# Mutating a minibinder against a Vibrio response regulator

Target, a Vibrio response regulator: MMKHKILVIDDSMLCLSLIKTLIKESYFYHSVDLTLCDNASIAIDKLSKHTYDIVVTDIVMPEFNGYELITHIKQNYQVPVIAISSGYGERDPALVLEAAKEFGADDTLYKFDLKNDLVNVLSLYIKQAA

Starting minibinder: QSAKEQISLPREENMKRFYADVDELEAKGFSRKESIKKAMPLFLKFQAKLNKKAAKIEAAEAKRKGQ

This is the structural model for those sequences.
Amino acid sequence: MMKHKILVIDDSMLCLSLIKTLIKESYFYHSVDLTLCDNASIAIDKLSKHTYDIVVTDIVMPEFNGYELITHIKQNYQVPVIAISSGYGERDPALVLEAAKEFGADDTLYKFDLKNDLVNVLSLYIKQAA
Amino acid sequence: QSAKEQISLPREENMKRFYADVDELEAKGFSRKESIKKAMPLFLKFQAKLNKKAAKIEAAEAKRKGQ
């Protein structure tokens, strides 16, 4: 009876709340244990103390960007990373997420697609016998 | 200089430089994927320097607060 541990990092409380709601309404909710962080330093500390099965991270965050976080995770852990973004200033959102893939992200999502796509993307990593 | 000015601002500058490098490489005709890969080593090198500096600052601050 082992739940999939999901770590989510985003400095936007609105985005964290949306992700929490989408997961709570998902068919796999009872198979996951969700941890929400609003900054990367707290996330790094939690990663050093706990094992996670999936990481979902924003890229553009104050103090510690998601590229640094992805690099850290991929150098130290064997965990899938899903990068999310709405862009960076006037930078093309596609560029931000394509770079995240080259830094090691296993999947990417635009934040404007979360409502439609987050549960489907997460399900690729939460395969359990139903 | 504060820890924010010594670490957070240079992290932002490193990210801005990374995207500027990608833009420049794309303008020279490299694909986006190739441009990203070519810009990554400098970004990662500077990131490593900043992480070492941040660890030193955190250690010094913990020492002062633990006094």

The target site combines helical residues N65, Y67, E68, T71, L95, V96, E98, A99, E102 and F103 with loop residues I59, V60, E63, F64, Y88 and R91. The binder meets it with two helices. All structures and binding outcomes here are computed, with no affinity measurements behind them.

Each round mutates the reference, the best design so far, which is initially the starting sequence. Residues belong to the binder unless assigned to the target.

## Round 1

The predicted verdict on K16→E + Y19→L + A20→S + M40→D is greatly reduced binding. No reliable complex emerges. In the reference, Y19 hydrogen-bonds to target Y67, K16 rests on target Y88 and M40 covers target F103. Losing an aromatic ring and placing an acid near target E102 are both plausible costs, but are not separated here.

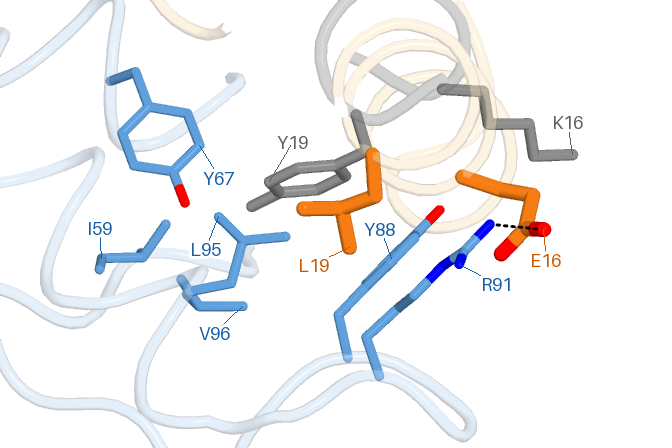
Y19→L and K16→E near target Y67, Y88, R91 and L95, with old side chains gray, new ones orange and target residues blue. These views use one predicted model apiece and draw its polar contacts as dashes; the text goes by what most predictions agree on, which may be fewer bonds.

## Round 2

The modelled grip of S8→A + R11→H + F18→I + D23→E loosens sharply. Its placement is uncertain. The mutations alter F18, which lies against target Y67, A99 and F103, and the salt bridges from R11 to target E68 and D23 to target R91. Any could contribute.

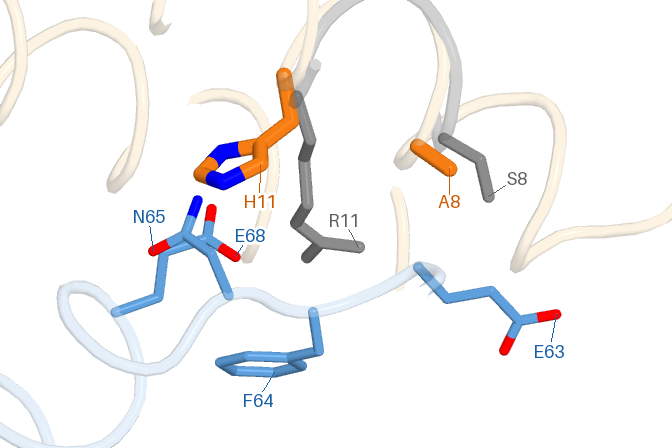
R11→H and S8→A, overlaid on the reference pose, near target E63 and E68.

## Round 3

Next to the reference, R11→A + F18→T + K33→Y + Q47→F is predicted to bind far worse. No dependable pose is found. Alanine cannot keep the salt bridge to target E68, phenylalanine removes that residue's polar neighbour Q47, and threonine offers much less nonpolar surface than F18. Their shares are unknown.

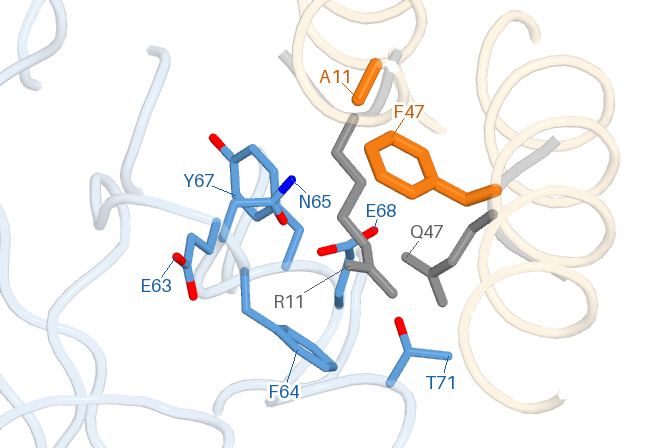
Q47→F and R11→A, overlaid on the reference pose, near target E63, F64 and E68.

## Round 4

With A20→V, computed binding stays about where it was. Neither side chain at this helix 1 position makes lasting contact with the target, which probably explains the indifference. The reference keeps alanine.

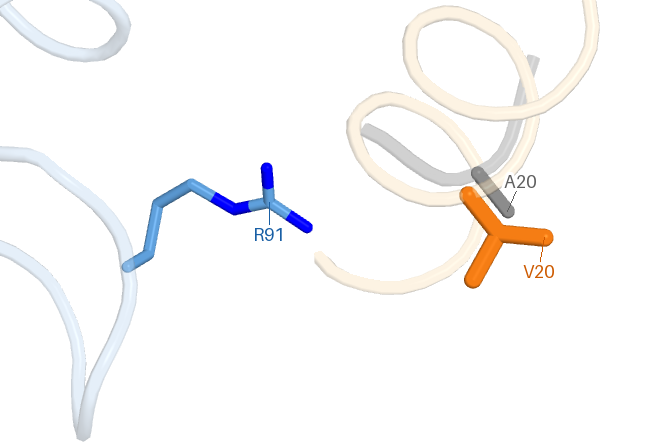
A20→V with target R91.

## Round 5

R11→K + V22→P + I36→T + Q47→E is predicted to be a far worse binder than the reference. Its docking is unresolved. Proline may distort helix 1 where V22 meets target L95, threonine weakens the nonpolar character of position 36, and E47 would face the like charge of target E68.

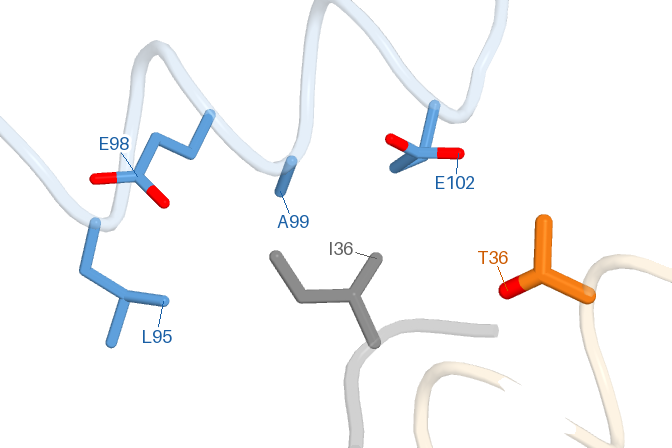
I36→T, overlaid on the reference pose, near target L95, E98, A99 and E102.

## Round 6

F18→I is probably much looser than the reference, by prediction. This single mutation leaves no credible pose. The ring on helix 1 spans target Y67, A99 and F103, and a shorter, branched side chain presumably cannot fill that space. Hydrophobicity alone seems insufficient.

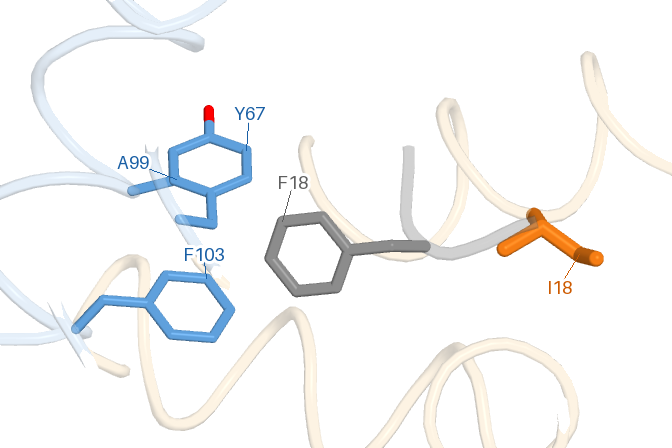
F18→I, overlaid on the reference pose, near target Y67, A99 and F103.

## Round 7

The computed verdict on R32→H is much weaker binding. The variant cannot be placed with confidence. From helix 2, arginine lies along target L95 and forms a salt bridge with target E98. Histidine, shorter and mostly neutral, likely provides neither the reach nor the charge.

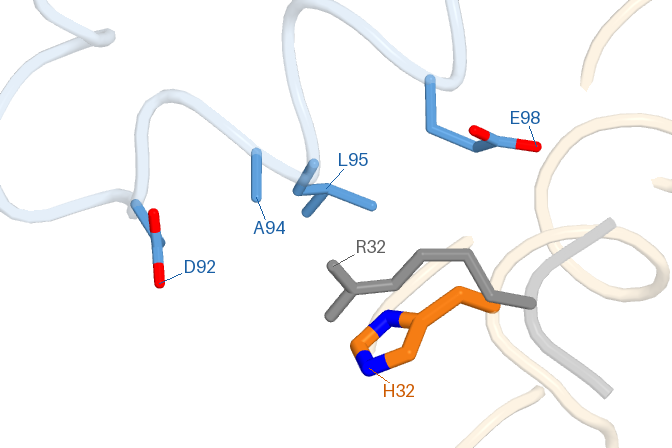
R32→H near target L95 and E98.

## Round 8

The predicted grip of R11→I + D23→Q + L44→E + Q47→E slackens greatly. No trustworthy complex remains. Two salt-bridging residues become neutral, while acids replace L44, against target F103, and Q47, against target E68. Added negative charge may suit this acidic surface poorly.

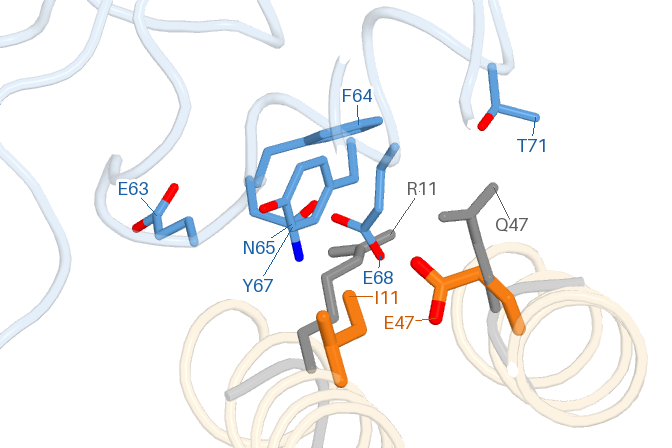
R11→I and Q47→E, overlaid on the reference pose, near target E63 and E68.

## Round 9

Compared with the reference, M40→Y binds far worse in the model. Its pose is unreliable. Methionine on helix 2 fits against target E102 and F103, in a space that may accommodate a flexible chain but not a bulky, rigid ring.

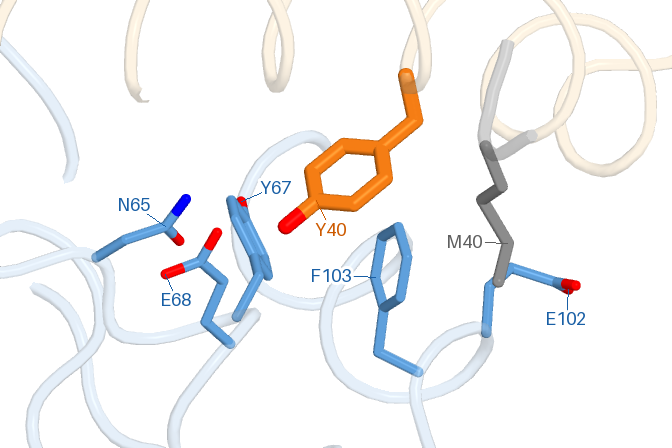
M40→Y near target Y67, E102 and F103.

## Round 10

For R11→Q + A20→V + R32→S + I36→K, predicted binding gets much worse. No clear binding mode emerges. The salt bridges to target E68 and E98 lose their arginines, and a charge replaces I36 beside target L95 and A99. A20→V, harmless alone, is the least likely cause.

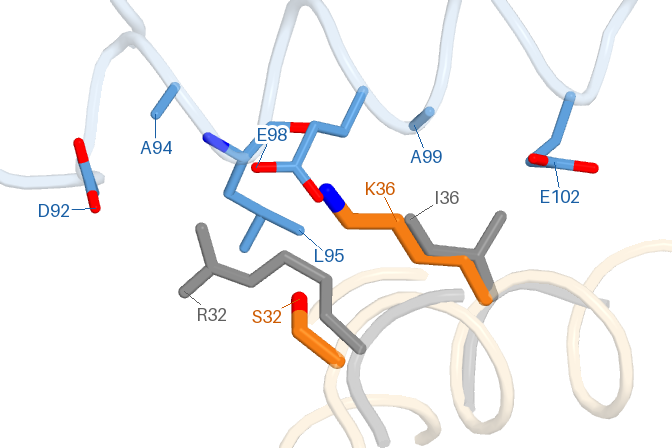
I36→K and R32→S, overlaid on the reference pose, near target L95, E98 and A99.

## Round 11

Y19→D is computed to be a much poorer binder than the reference. It finds no convincing pose. The tyrosine on helix 1 contacts target Y67, Y88, R91 and L95. Aspartate probably leaves this largely nonpolar hollow unfilled and is costly to bury, despite the nearby arginine.

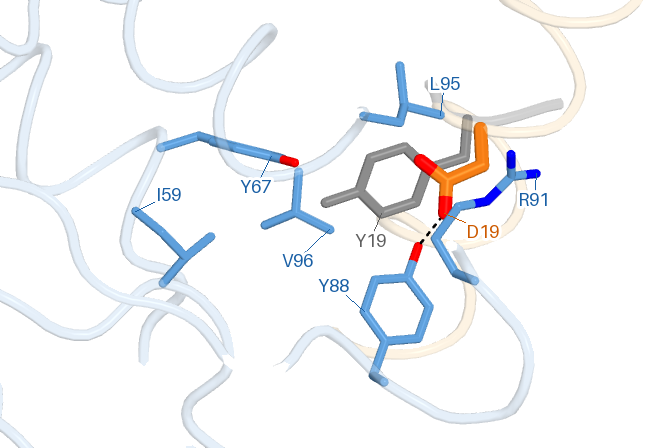
Y19→D near target Y67, Y88, R91 and L95.

## Round 12

Y19→L + D23→N + I36→V + F43→L is predicted to be far looser than the reference. Its position on the target is uncertain. Three packing residues shrink, including F43 against target Y67 and F103, and the charge paired with target R91 disappears. Individually modest losses may add up.

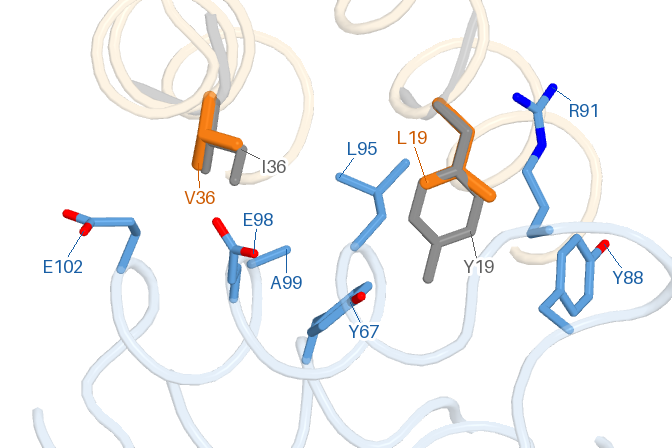
Y19→L and I36→V, overlaid on the reference pose, near target Y67, L95 and A99.

## Round 13

The modelled verdict on R11→K + F18→W + Y19→E + A20→V is sharply reduced binding. No firm pose is obtained. Glutamate at 19 recalls the aspartate of round 11, and tryptophan may crowd target A99 and F103, but neither is tested alone.

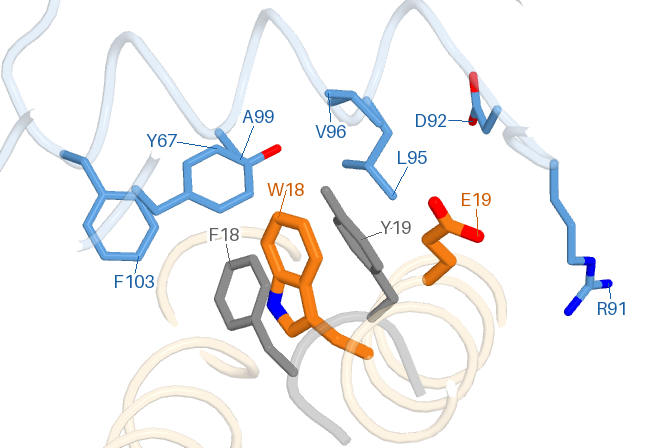
Y19→E and F18→W near target Y67, L95, A99 and F103.

## Round 14

The predicted grip of Q1→P + R11→Y + M15→F + K16→M tightens. This variant becomes the reference. F15 keeps methionine's contacts with target N65 and Y67 and also reaches target V60. Y11 gives up the salt bridge to target E68 and the hydrogen bond to target E63, lying instead against target E63 and F64. M16 still touches target Y88, and P1 stays clear of the interface.

Elsewhere, K4, I7 and S8 settle against target P62 and E63, while K37 and M40 leave target E102 and Y19 leaves target R91. Broader packing on the loop may explain the gain, though no single mutation can be credited. The R11 salt bridge is evidently dispensable in this combination.

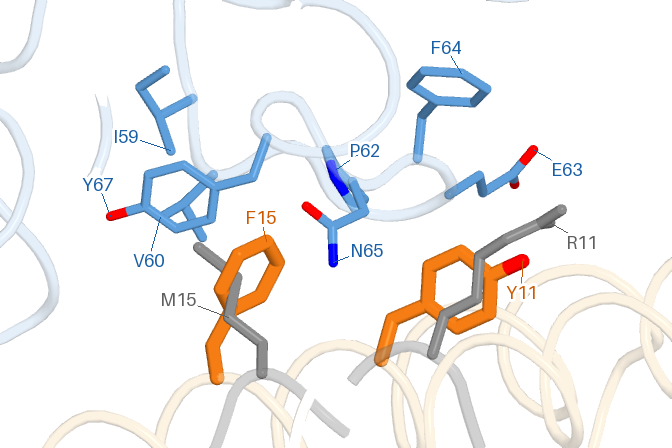
M15→F and R11→Y near target V60, E63, F64, N65 and Y67.

## Round 15

Next to the reference, P10→E + M16→K + Y19→F + M40→Q is predicted to bind better. All four mutations are carried forward. F19 lacks the hydroxyl that bonded to target Y67, yet nestles among target Y67, Y88, R91, L95 and V96, suggesting that the ring matters more. Q40 stays against target F103 and adds a hydrogen bond to the backbone of target E102. The restored K16 touches target Y88, and E10 makes no lasting contact.

F15 also reaches target Y88 and Q47 hydrogen-bonds to target E68, while the new contacts of K4, I7 and S8 lapse. The gain belongs to the set.

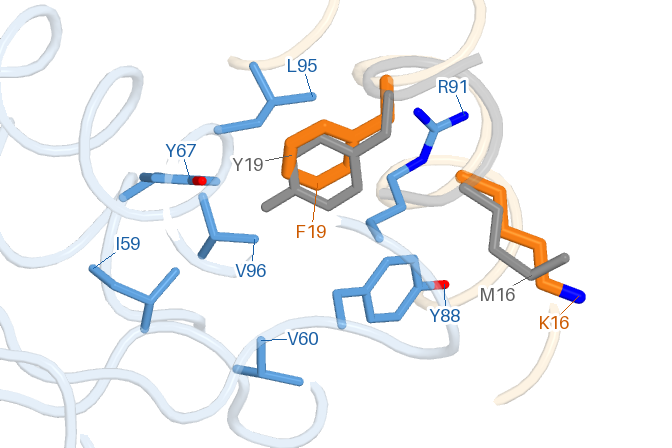
Y19→F and M16→K near target Y67, Y88, R91, L95 and V96.

## Round 16

With K16→L + R32→E + K33→R + L44→N, computed binding gets far worse. No reliable complex is found. E32 would repel target E98, its former salt-bridge partner, which fits the sensitivity seen in round 7. Replacing L44, against target T71 and F103, with a polar residue may also contribute.

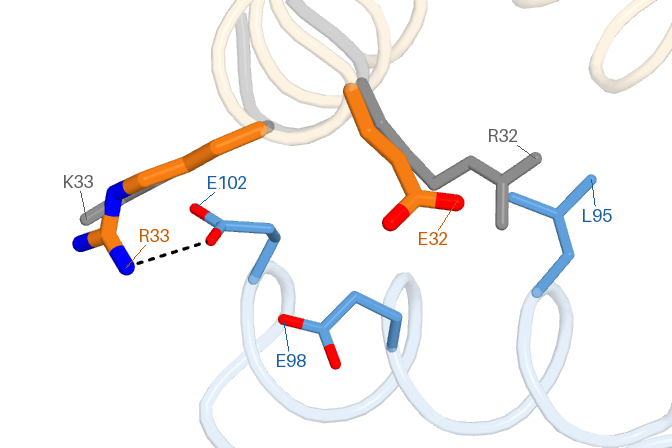
R32→E and K33→R near target L95, E98 and E102.

## Round 17

F15→N is predicted to be a much weaker binder than the reference. Asparagine hydrogen-bonds to target N65 and still touches target Y88, but loses target V60 and Y67. The polar bond apparently cannot repay the lost nonpolar packing.

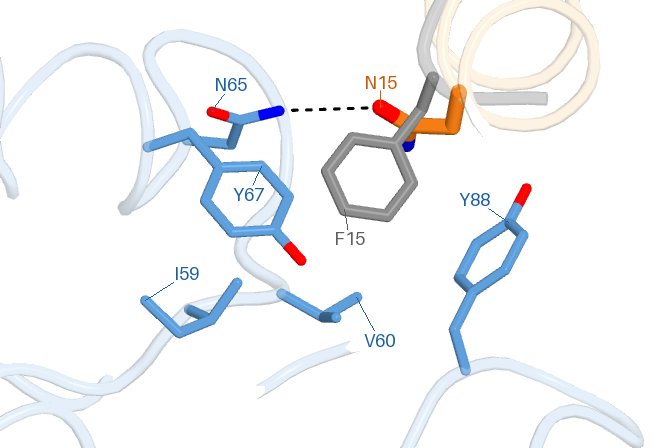
F15→N near target V60, N65, Y67 and Y88.

## Round 18

N51→D is probably tighter than the reference, as modelled. It becomes the new reference. The local contacts do not explain this: asparagine on helix 2 touches target F64 and hydrogen-bonds to target E68, whereas aspartate loses both interactions and sits near that like charge.

A small rearrangement may compensate. E12 and F15 now meet target F64, and E12 hydrogen-bonds to target Y88, although F15 leaves target N65 and F19 leaves target Y88.

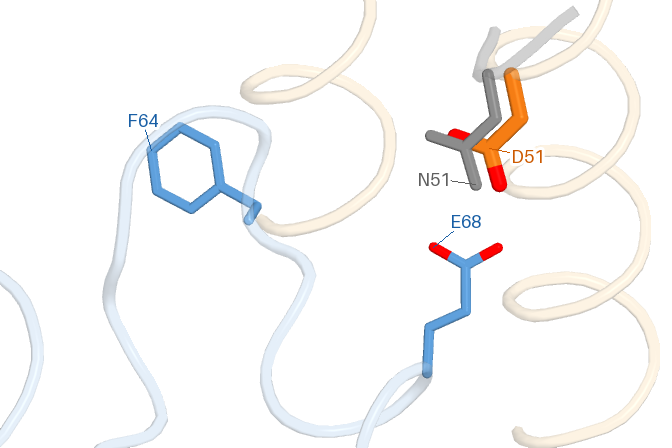
N51→D near target F64 and E68.

## Round 19

The predicted verdict on F19→L + K37→M + F43→Y + D51→E is greatly reduced binding. The pose is uncertain, and the reference stands. Leucine removes the ring lying against target Y67, R91, L95 and V96, while Y43 adds a hydroxyl near target Y67 and F103. Every variant with L19 fares badly, but always alongside other mutations.

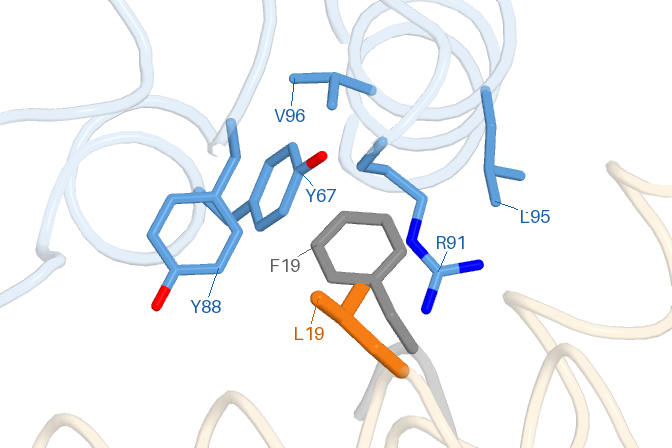
F19→L, overlaid on the reference pose, near target Y67, R91, L95 and V96.

## The resulting design

The best design comes from round 18 and is predicted to bind far better than the start, with a confidently modelled interface. It carries Q1→P + P10→E + R11→Y + M15→F + Y19→F + M40→Q + N51→D.

Final sequence: PSAKEQISLEYEENFKRFFADVDELEAKGFSRKESIKKAQPLFLKFQAKLDKKAAKIEAAEAKRKGQ

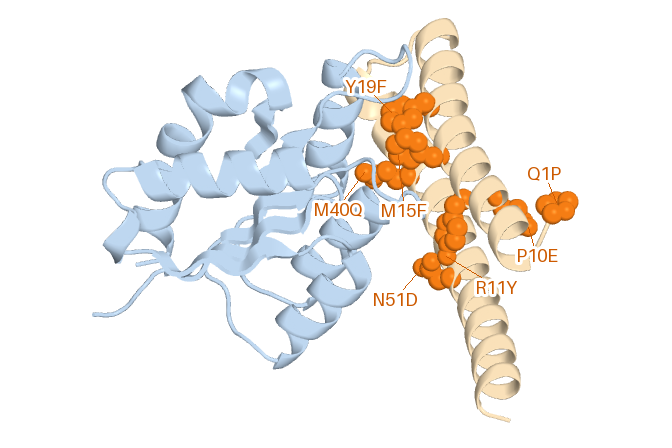
The final complex, with the target pale blue, the binder pale orange and side chains that differ from the start as orange spheres.

## What the target wants

The predictions favor an aromatic core around target Y67. F15 covers target I59, V60, F64 and Y88, F18 spans target A99 and F103, and F19 reaches target L95 and V96. Nonpolar I36, F43 and L44 extend this surface from helix 2, though none is mutated alone.

At the rim, they favor a long, positive side chain at 32 for target E98, and a flexible glutamine or methionine at 40. The final model also pairs D23 with target R91, E12 with target Y88, and Q47 with target E68 and the neighbouring loop backbone, while Y11 rests on target E63. Aspartate at 51 is favored for unclear reasons, and position 20 accepts alanine or valine.

The predictions argue against small polar or acidic residues at 15 and 19, isoleucine in place of the ring at 18, a shorter or uncharged residue at 32, and a bulky ring at 40.